The target is a zinc protease, or possibly one domain of it, with this sequence: MNTVVSLRAKLQGKDFVEKNPTTVTINTRRKLTSGEIALAKTMFKEAIDYTKVEIIRGGLFSIPTMSKNAMTPFGSIHLPNEDYDNIKDFSQDRKATNKMWFIHEMAHVWQYQLGLNTALRGLEIGARGGYSDAKAYDYDLAHDDQGKQFNQFNFEQQAELISHYYDAYYLSVQGHNYPVLHNKNVMQKTALKNVLSEFLVNPSDKKLLSQNYGSIYYNHKPKRD

The starting binder is a miniprotein of 63 residues: MTEEEKDLKRLKFLRNLLDKLEKGLENSPFESESSREEYKRFRGSTLEYMDIINKAREKRKKQ

Predicted starting complex, target first:
């Protein structure tokens, strides 16, 4: 459900094909803005060559279960059409969650540029059912993942950890559009800093890259007494 | 689960993903050129992963 045409047209049956299909939008890609680069540099410093990164209109699939999710399989960020059209600069966006989303996707750019095959890692998690109920993203620094090294998290968990650190340390509860999550991240500030300690010192270190090939139950599988 | 059973389950998932990608390509002939190219790139990655799985299965059969 990622095409702009299909989202609203369903109400009025407006699925007419344009007479001039070769006149598709020519501004379907853009470079990062200076504000976006500054925002990403808070976490990634010089570990990313920002000049190689594009924001690309249109998700890779028209698969209903993939609605509104960005995908970053090849070092550039693919946004659903509506999000591309509405968000011209993530650094100026009013929603805290959109800035967190940008940092999450830039973590995949970071992984890709350091040599991780992010497309393959996503396929591995998907083949194990990790995206169907968000299992790929879940972590628990207070219990199940206590003491776990950063490179032992899967690549999606790594992006979440970085994004949640950004939220806890750089965003305010005032005007935050998801204060329950923000408060959780503030409550875990010290745990986030500890697990990211090596990343925060030197994000260019390839040893930081995930060594977890597709685990979807970020700790133990079945619970035990 | 044996390694073979795990690989067959993963291959089934990937075949279903390929079917959805091919349907998307058929149903979006007027989307941007970049959108069509991105489908092709990800389909290529999916086929590469399936090949990796099948090569591992072949190696196990030769042991």
């Amino acid at each position: 459900m990622n095409t702009v045409v299909s989202l609203r047209a369903k109400l009025q049956g407006k699925d007419f094909v344009e007479k001039n299909p070769t006149t598709v939008t020519i501004n379907t890609r853009r470079k990062l803005t200076s504000g976006e680069i500054a925002l990403a540099k808070t976490m990634f410093k010089e570990a990313i060559d920002y000049t190689k990164v594009e924001i690309i209109r249109g998700g890779l699939f028209s698969i209903p279960t993939m609605s509104k999710n960005a995908m970053t399989p090849f070092g550039s960020i693919h946004l659903p059409n509506e999000d591309y059209d509405n968000i011209k600069d993530f650094s100026q966006d009013r929603k805290a969650t959109n800035k967190m989303w940008f940092i999450h996707e830039m973590a995949h750019v970071w992984q890709y540029q350091l040599g991780l095959n992010t497309a393959l890692r996503g396929l591995e998690i998907g083949a194990r059912g990790g995206y169907s109920d968000a299992k790929a993203y879940d972590y628990d620094l207070a219990h199940d993942d206590q003491g776990k090294q950063f490179n032992q998290f899967n690549f999606e968990q790594q992006a979440e950890l970085i994004s949640h650190y950004y939220d806890a340390y750089y965003l305010s509860v005032q005007g935050h559009n998801y204060p329950v999550l923000h408060n959780k991240n503030v409550m875990q500030k010290t745990a986030l800093k500890n697990v990211l300690s090596e990343f925060l010192v030197n994000p260019s270190d390839k040893k930081l890259l995930s060594q977890n090939y597709g685990s979807i139950y970020y700790n133990h599988k079945p619970k035990r007494d | 689960m044996t390694e073979e059973e795990k690989d067959l389950k993963r291959l089934k998932f990937l075949r279903n993903l390929l079917d959805k990608l091919e349907k998307g390509l058929e149903n979006s002939p007027f989307e941007s050129e970049s959108s069509r190219e991105e489908y092709k790139r990800f389909r290529g990655s999916t086929l590469e992963y399936m090949d990796i799985i099948n090569k591992a299965r072949e190696k196990r059969k030769k042991q």

The site combines target loops, which present L60, F61, I63 and F74, with a helical stretch carrying L120, L123, G126 and A127. Around this largely nonpolar surface lie the target's R29 and H78, on strands, and E124 and R128, on the helix. The binder meets it with two helices, the first bringing R10, F13, K20 and L21, and the second E38, Y39, R41, F42 and Y49.

Every structure and every effect on binding here is computed by a predictive model, not measured. We compare each design with its parent, the best design up to that point, and edits are always to the binder.

We begin with R10E and Y39M together, and the calculation favors the pair. In the first helix, R10 rests against target A127 but holds its positive charge near target R128. E10 keeps the A127 contact, reaches target Y217 and forms a salt bridge with R128. In the second helix, methionine lies against target F61 as tyrosine did. Turning repulsion into attraction is a plausible cause, though the pose shifts and neither edit is tested alone. Both are carried forward.

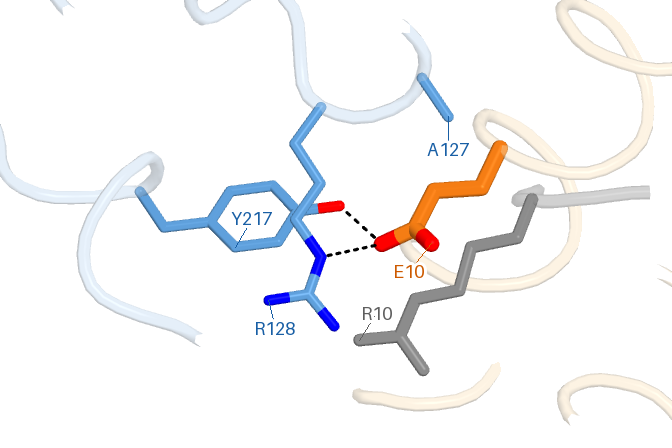
R10E beside target A127, R128 and Y217, with the old side chain in gray, the new one in orange and target residues in blue. These views use one predicted model apiece and draw its polar contacts as dashes; the text counts only contacts that most of the models share.

The next design carries S35L and is far inferior by the score. S35, in the second helix, only grazes target R29 and I56, and with leucine there the model cannot place the binder reliably. A light contact can look like room to grow, but this spot probably suits a small polar side chain.

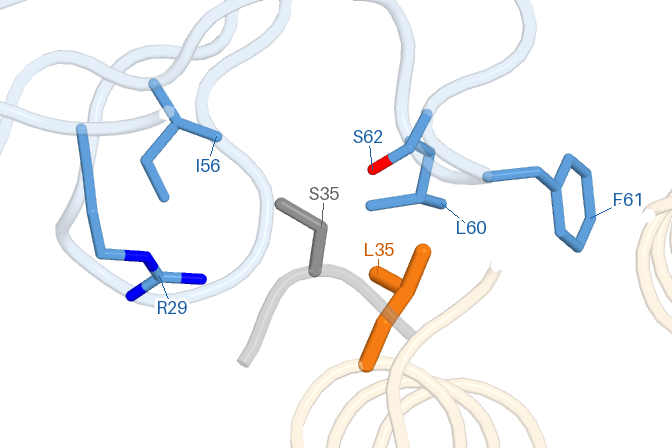
S35L with target R29, I56, L60 and F61.

F13D, in the first helix, is strongly disfavored. The parent's ring lies over target G126 and A127, whereas the aspartate design has no dependable pose. Glycine and alanine leave a shallow surface that a flat ring can cover, and a short, charged side chain is presumably a poor substitute.

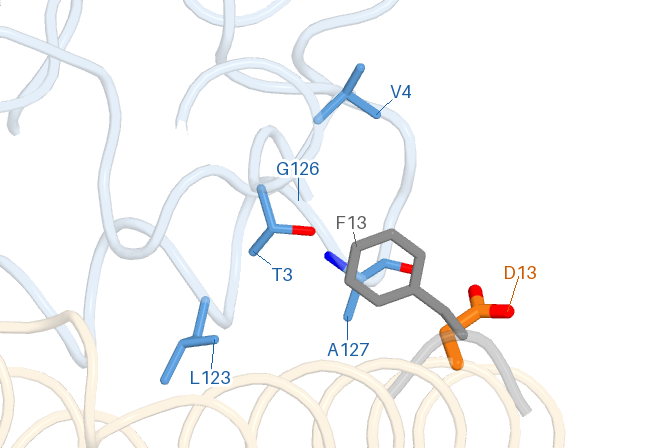
F13D with target L123, G126 and A127.

With Y49W, the score puts the design far below the parent. Y49, farther along the second helix, sits against target L123 and E124. Tryptophan is also aromatic, yet no convincing complex emerges. Its larger ring may not fit, or the tyrosine hydroxyl may be missed.

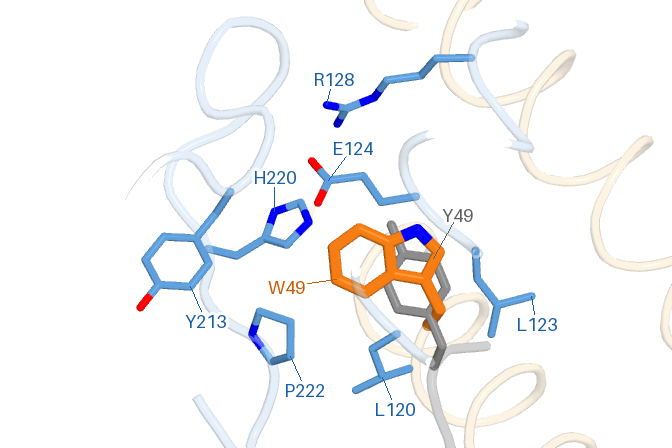
Y49W with target L120, L123, E124 and R128.

Now take S34E, which is superior by the score. This second-helix position only brushes target R29, both before and after the edit. The pose shifts, binder K6 leaves target Y217, and binder E38 loses its hydrogen bond to target H78. Extra negative charge near R29 may help, but the contacts alone do not explain the gain. This design becomes the parent.

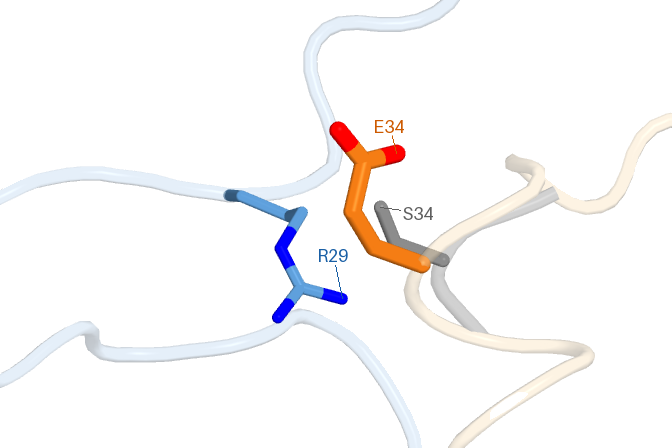
S34E beside target R29.

One turn along the helix, E38M is heavily disfavored by the calculation. The parent's E38 forms a salt bridge with target R29. Methionine has similar reach but no charge, and the binder's placement becomes uncertain, which suggests that the charge pair helps anchor it.

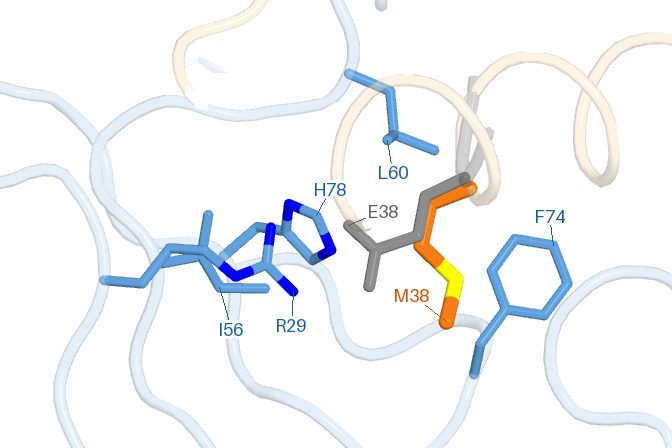
E38M laid onto the parent's pose, with target R29, F74 and H78.

Next door, M39E gives a design much inferior to the parent. M39 leans on the ring of target F61, and with glutamate the model settles on no clear arrangement. Tyrosine and methionine can both offer that ring a nonpolar surface, whereas a carboxylate would probably give up water for little in return.

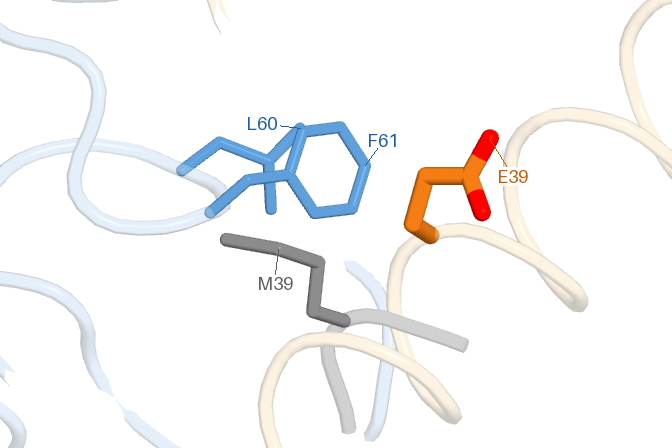
M39E with target L60 and F61.

Y49R and I52R come together, and the calculation strongly disfavors them. In this parent, Y49 contacts target L120, L123 and E124 and hydrogen bonds to target R128, while I52, a turn away, just reaches L120. The edited binder has no reliable pose. Arginines seem ill suited to leucines bordered by another arginine, though we cannot divide the loss between the edits.

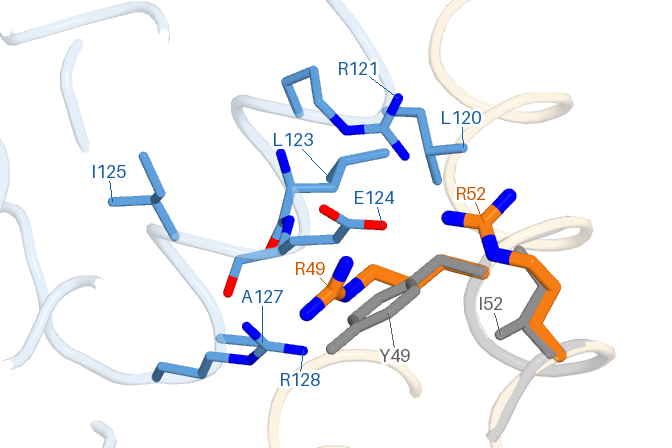
Y49R and I52R laid onto the parent's pose, with target L120, L123, E124 and R128.

In the first helix, E10R with L17V is far inferior by the score. E10R removes the salt bridge partner of target R128 and restores a like charge, and L17V shortens a residue that skims target L123. The model cannot dock this design with any certainty. That fits a preference for an acid at position 10, but valine, a weaker helix former, could also contribute.

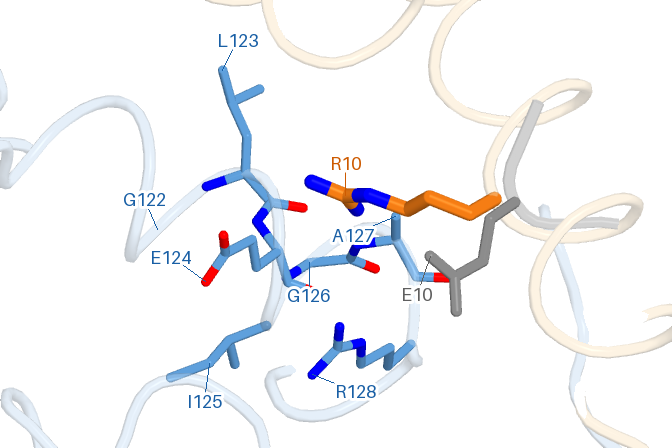
E10R laid onto the parent's pose, with target A127 and R128.

F13S is disfavored by a wide margin. Where phenylalanine covers target G126 and A127, serine makes no lasting contact. The binder shifts and brings its L21 against target F61, which apparently does not make up for the missing ring.

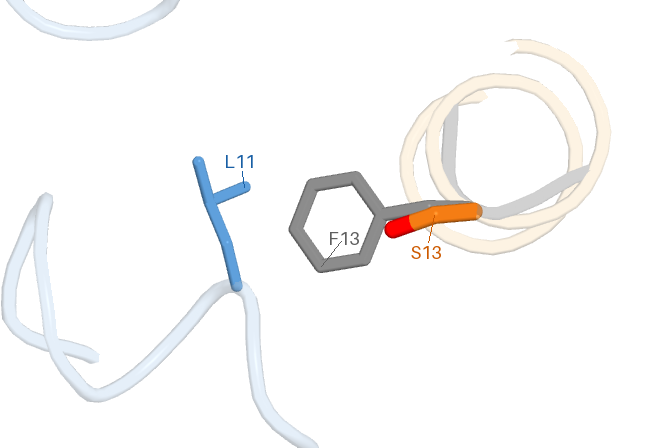
F13S near target L11, with the parent laid onto the new pose.

Consider F42L, a design the score rates far inferior. From the second helix, F42 nestles among target L60, P73, F74, A119 and L123, joining the loop and helical parts of the site. Leucine retains only F74 and L123, in a shifted pose where binder E38 also meets F74. Being hydrophobic seems insufficient here, and the pocket probably needs the breadth of the ring.

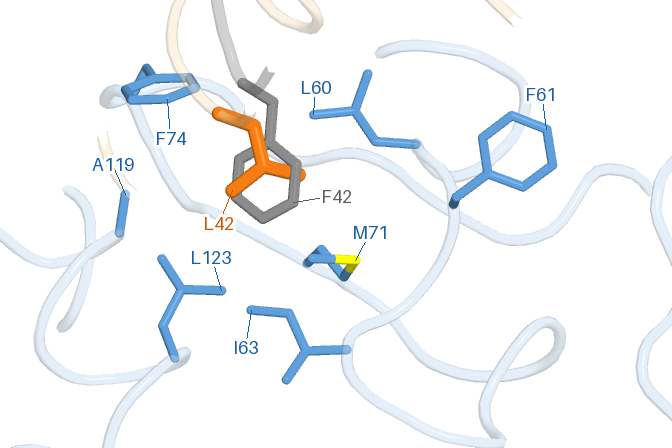
F42L with target L60, F74, A119 and L123.

The calculation sharply disfavors K20I. Although K20, in the first helix, touches target I63 in the starting design, it has no consistent contact in this parent. With isoleucine, no trustworthy pose is found. The contacts do not account for this, so a residue that looks idle is not necessarily free to change.

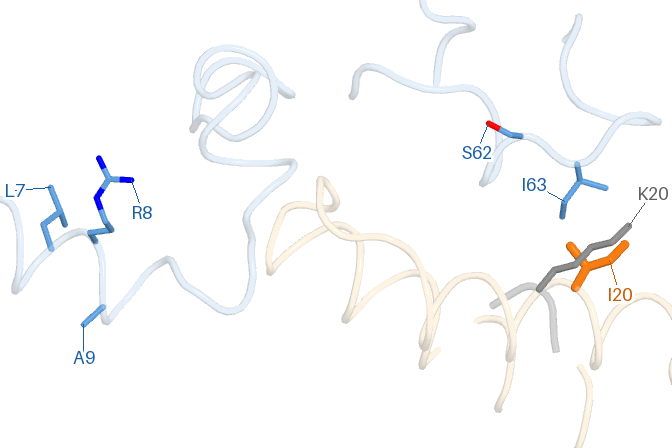
K20I with target S62 and I63.

Combining E31W and R41M produces a much inferior design. In the binder's loop, E31 has no stable partner, and tryptophan reaches target F61 and I63. In the second helix, methionine keeps R41's contact with target F74 but loses its hydrogen bond to target Y112.

The pose also moves. Binder K6, D7 and L21 pick up target R128, Y217 and F61 respectively, while binder F13, L14 and S35 lose their interactions with target G126, A127 and R29. The new contacts may come at the expense of more useful ones, and either edit could be responsible.

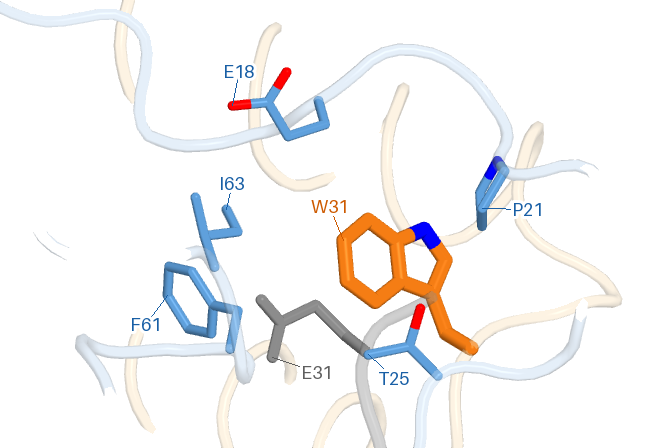
E31W with target F61 and I63.

S35T is strongly disfavored against the parent, whose S35 now hydrogen bonds to target R29. Threonine keeps a hydroxyl, yet the model loses confidence in the complex. Taken with S35L, this suggests little tolerance for added bulk, even a methyl group.

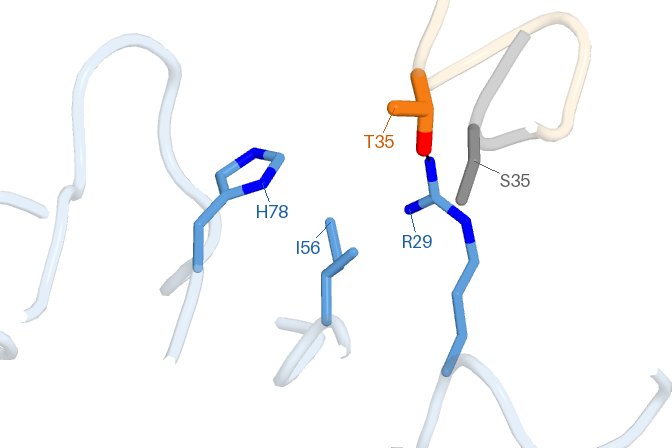
S35T with target R29, I56 and H78.

The loop edits P29E and S32D leave the score essentially level. Binder position 29 stays out of steady contact with either side chain. S32 only skirts target R29, while aspartate, in a shifted pose, forms a salt bridge with it and both touches and hydrogen bonds to target T28. These added contacts bring no net gain, perhaps because the cost of shedding water or losing proline's rigidity offsets them. The parent stays.

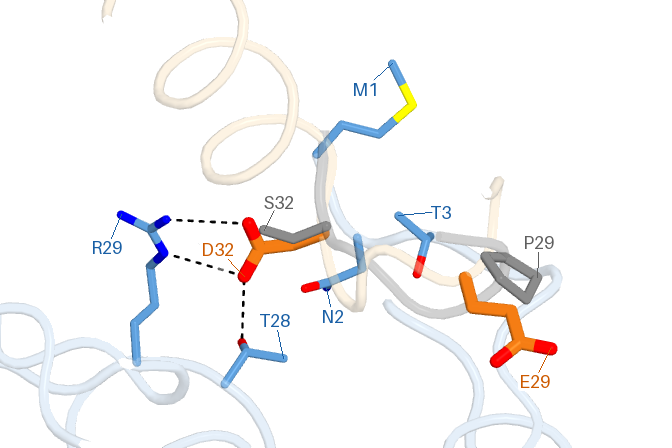
S32D and P29E with target T28 and R29, the parent laid onto the new pose.

With F13T, the design is far inferior by the score. Threonine does not hold the ring's contacts with target G126 and A127. The binder moves, and its E38 gains contact with target F74 and a hydrogen bond to target H78. Like aspartate and serine, threonine is probably too small to cover the patch.

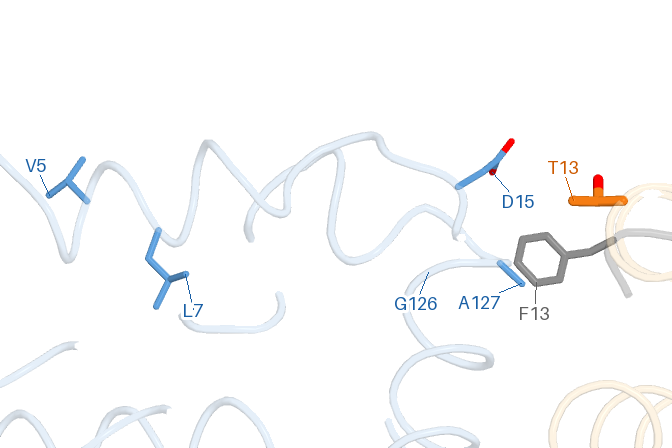
F13T with target G126 and A127.

P29V paired with E38Q is heavily disfavored. Valine in the loop, like proline, finds no regular partner. Glutamine trades the salt bridge with target R29 for a hydrogen bond to target H78. As the pose shifts, binder S35 loses its hydrogen bond to R29 and binder F42 leaves target P73. The lost charge is the likelier cause, given E38M, but P29V cannot be excluded.

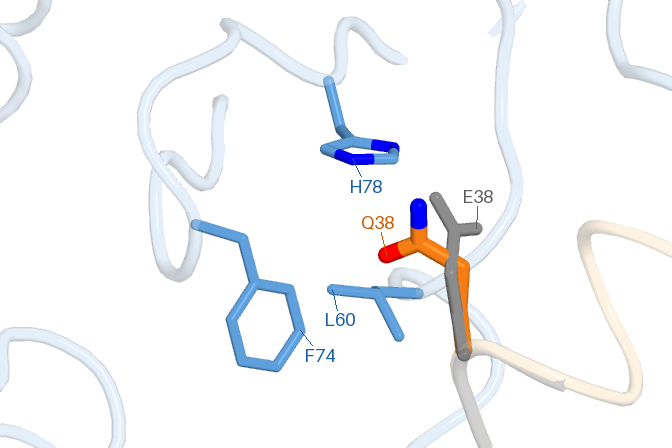
E38Q with target L60, F74 and H78, the parent laid onto the new pose.

F13Y is favored by the calculation and is carried forward. Tyrosine lies over target G126 and A127 just as phenylalanine does, consistent with a need for an aromatic ring. The partners are unchanged, so the contacts do not tell us why the hydroxyl helps.

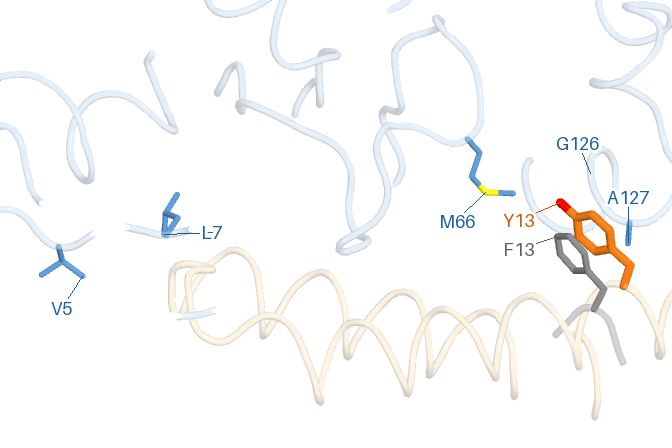
F13Y with target M66, G126 and A127.

The best design overall therefore carries R10E, F13Y, S34E and Y39M. It is far superior to the start by the score, and its interface is predicted with confidence. Here is its sequence: MTEEEKDLKELKYLRNLLDKLEKGLENSPFESEESREEMKRFRGSTLEYMDIINKAREKRKKQ

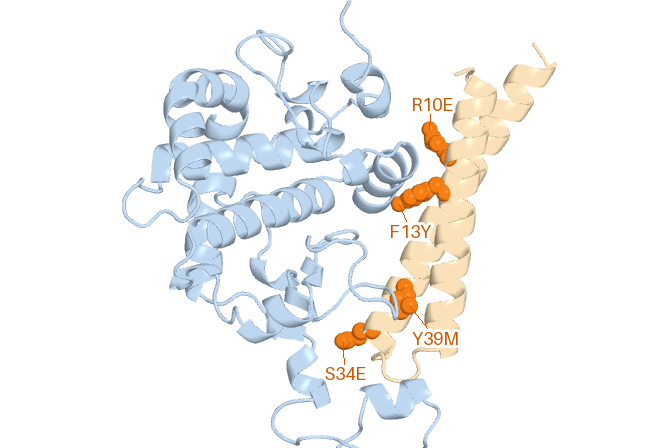
The whole final complex, with the target in pale blue, the binder in pale orange and the side chains that differ from the start as orange spheres.

So what does this target want from a binder? The predictions favor aromatic rings on its nonpolar surface. Binder F42 spans the pocket between target L60, F74 and L123. Binder Y49 lies along target L120, L123 and E124, with a hydrogen bond to R128. At position 13, a ring covers target G126 and A127, with tyrosine preferred to phenylalanine. Alongside these, an uncharged, hydrophobic residue at 39, such as methionine, suits target F61.

Around that core, the predictions favor acidic and small polar partners for the target's arginines. In the best design, binder E10 pairs with target R128, while binder E34 and E38 form salt bridges with target R29 and binder S35 hydrogen bonds to it. Binder K20, against target I63, and binder R41, against target F74 and Y112, also appear worth keeping.

The calculation argues against small side chains at 13, leucine at 42, tryptophan at 49, extra bulk at 35, a neutral residue at 38, an acid at 39 and isoleucine at 20. Arginines at 10, 49 and 52 look unfavorable too, although that evidence comes only from paired edits.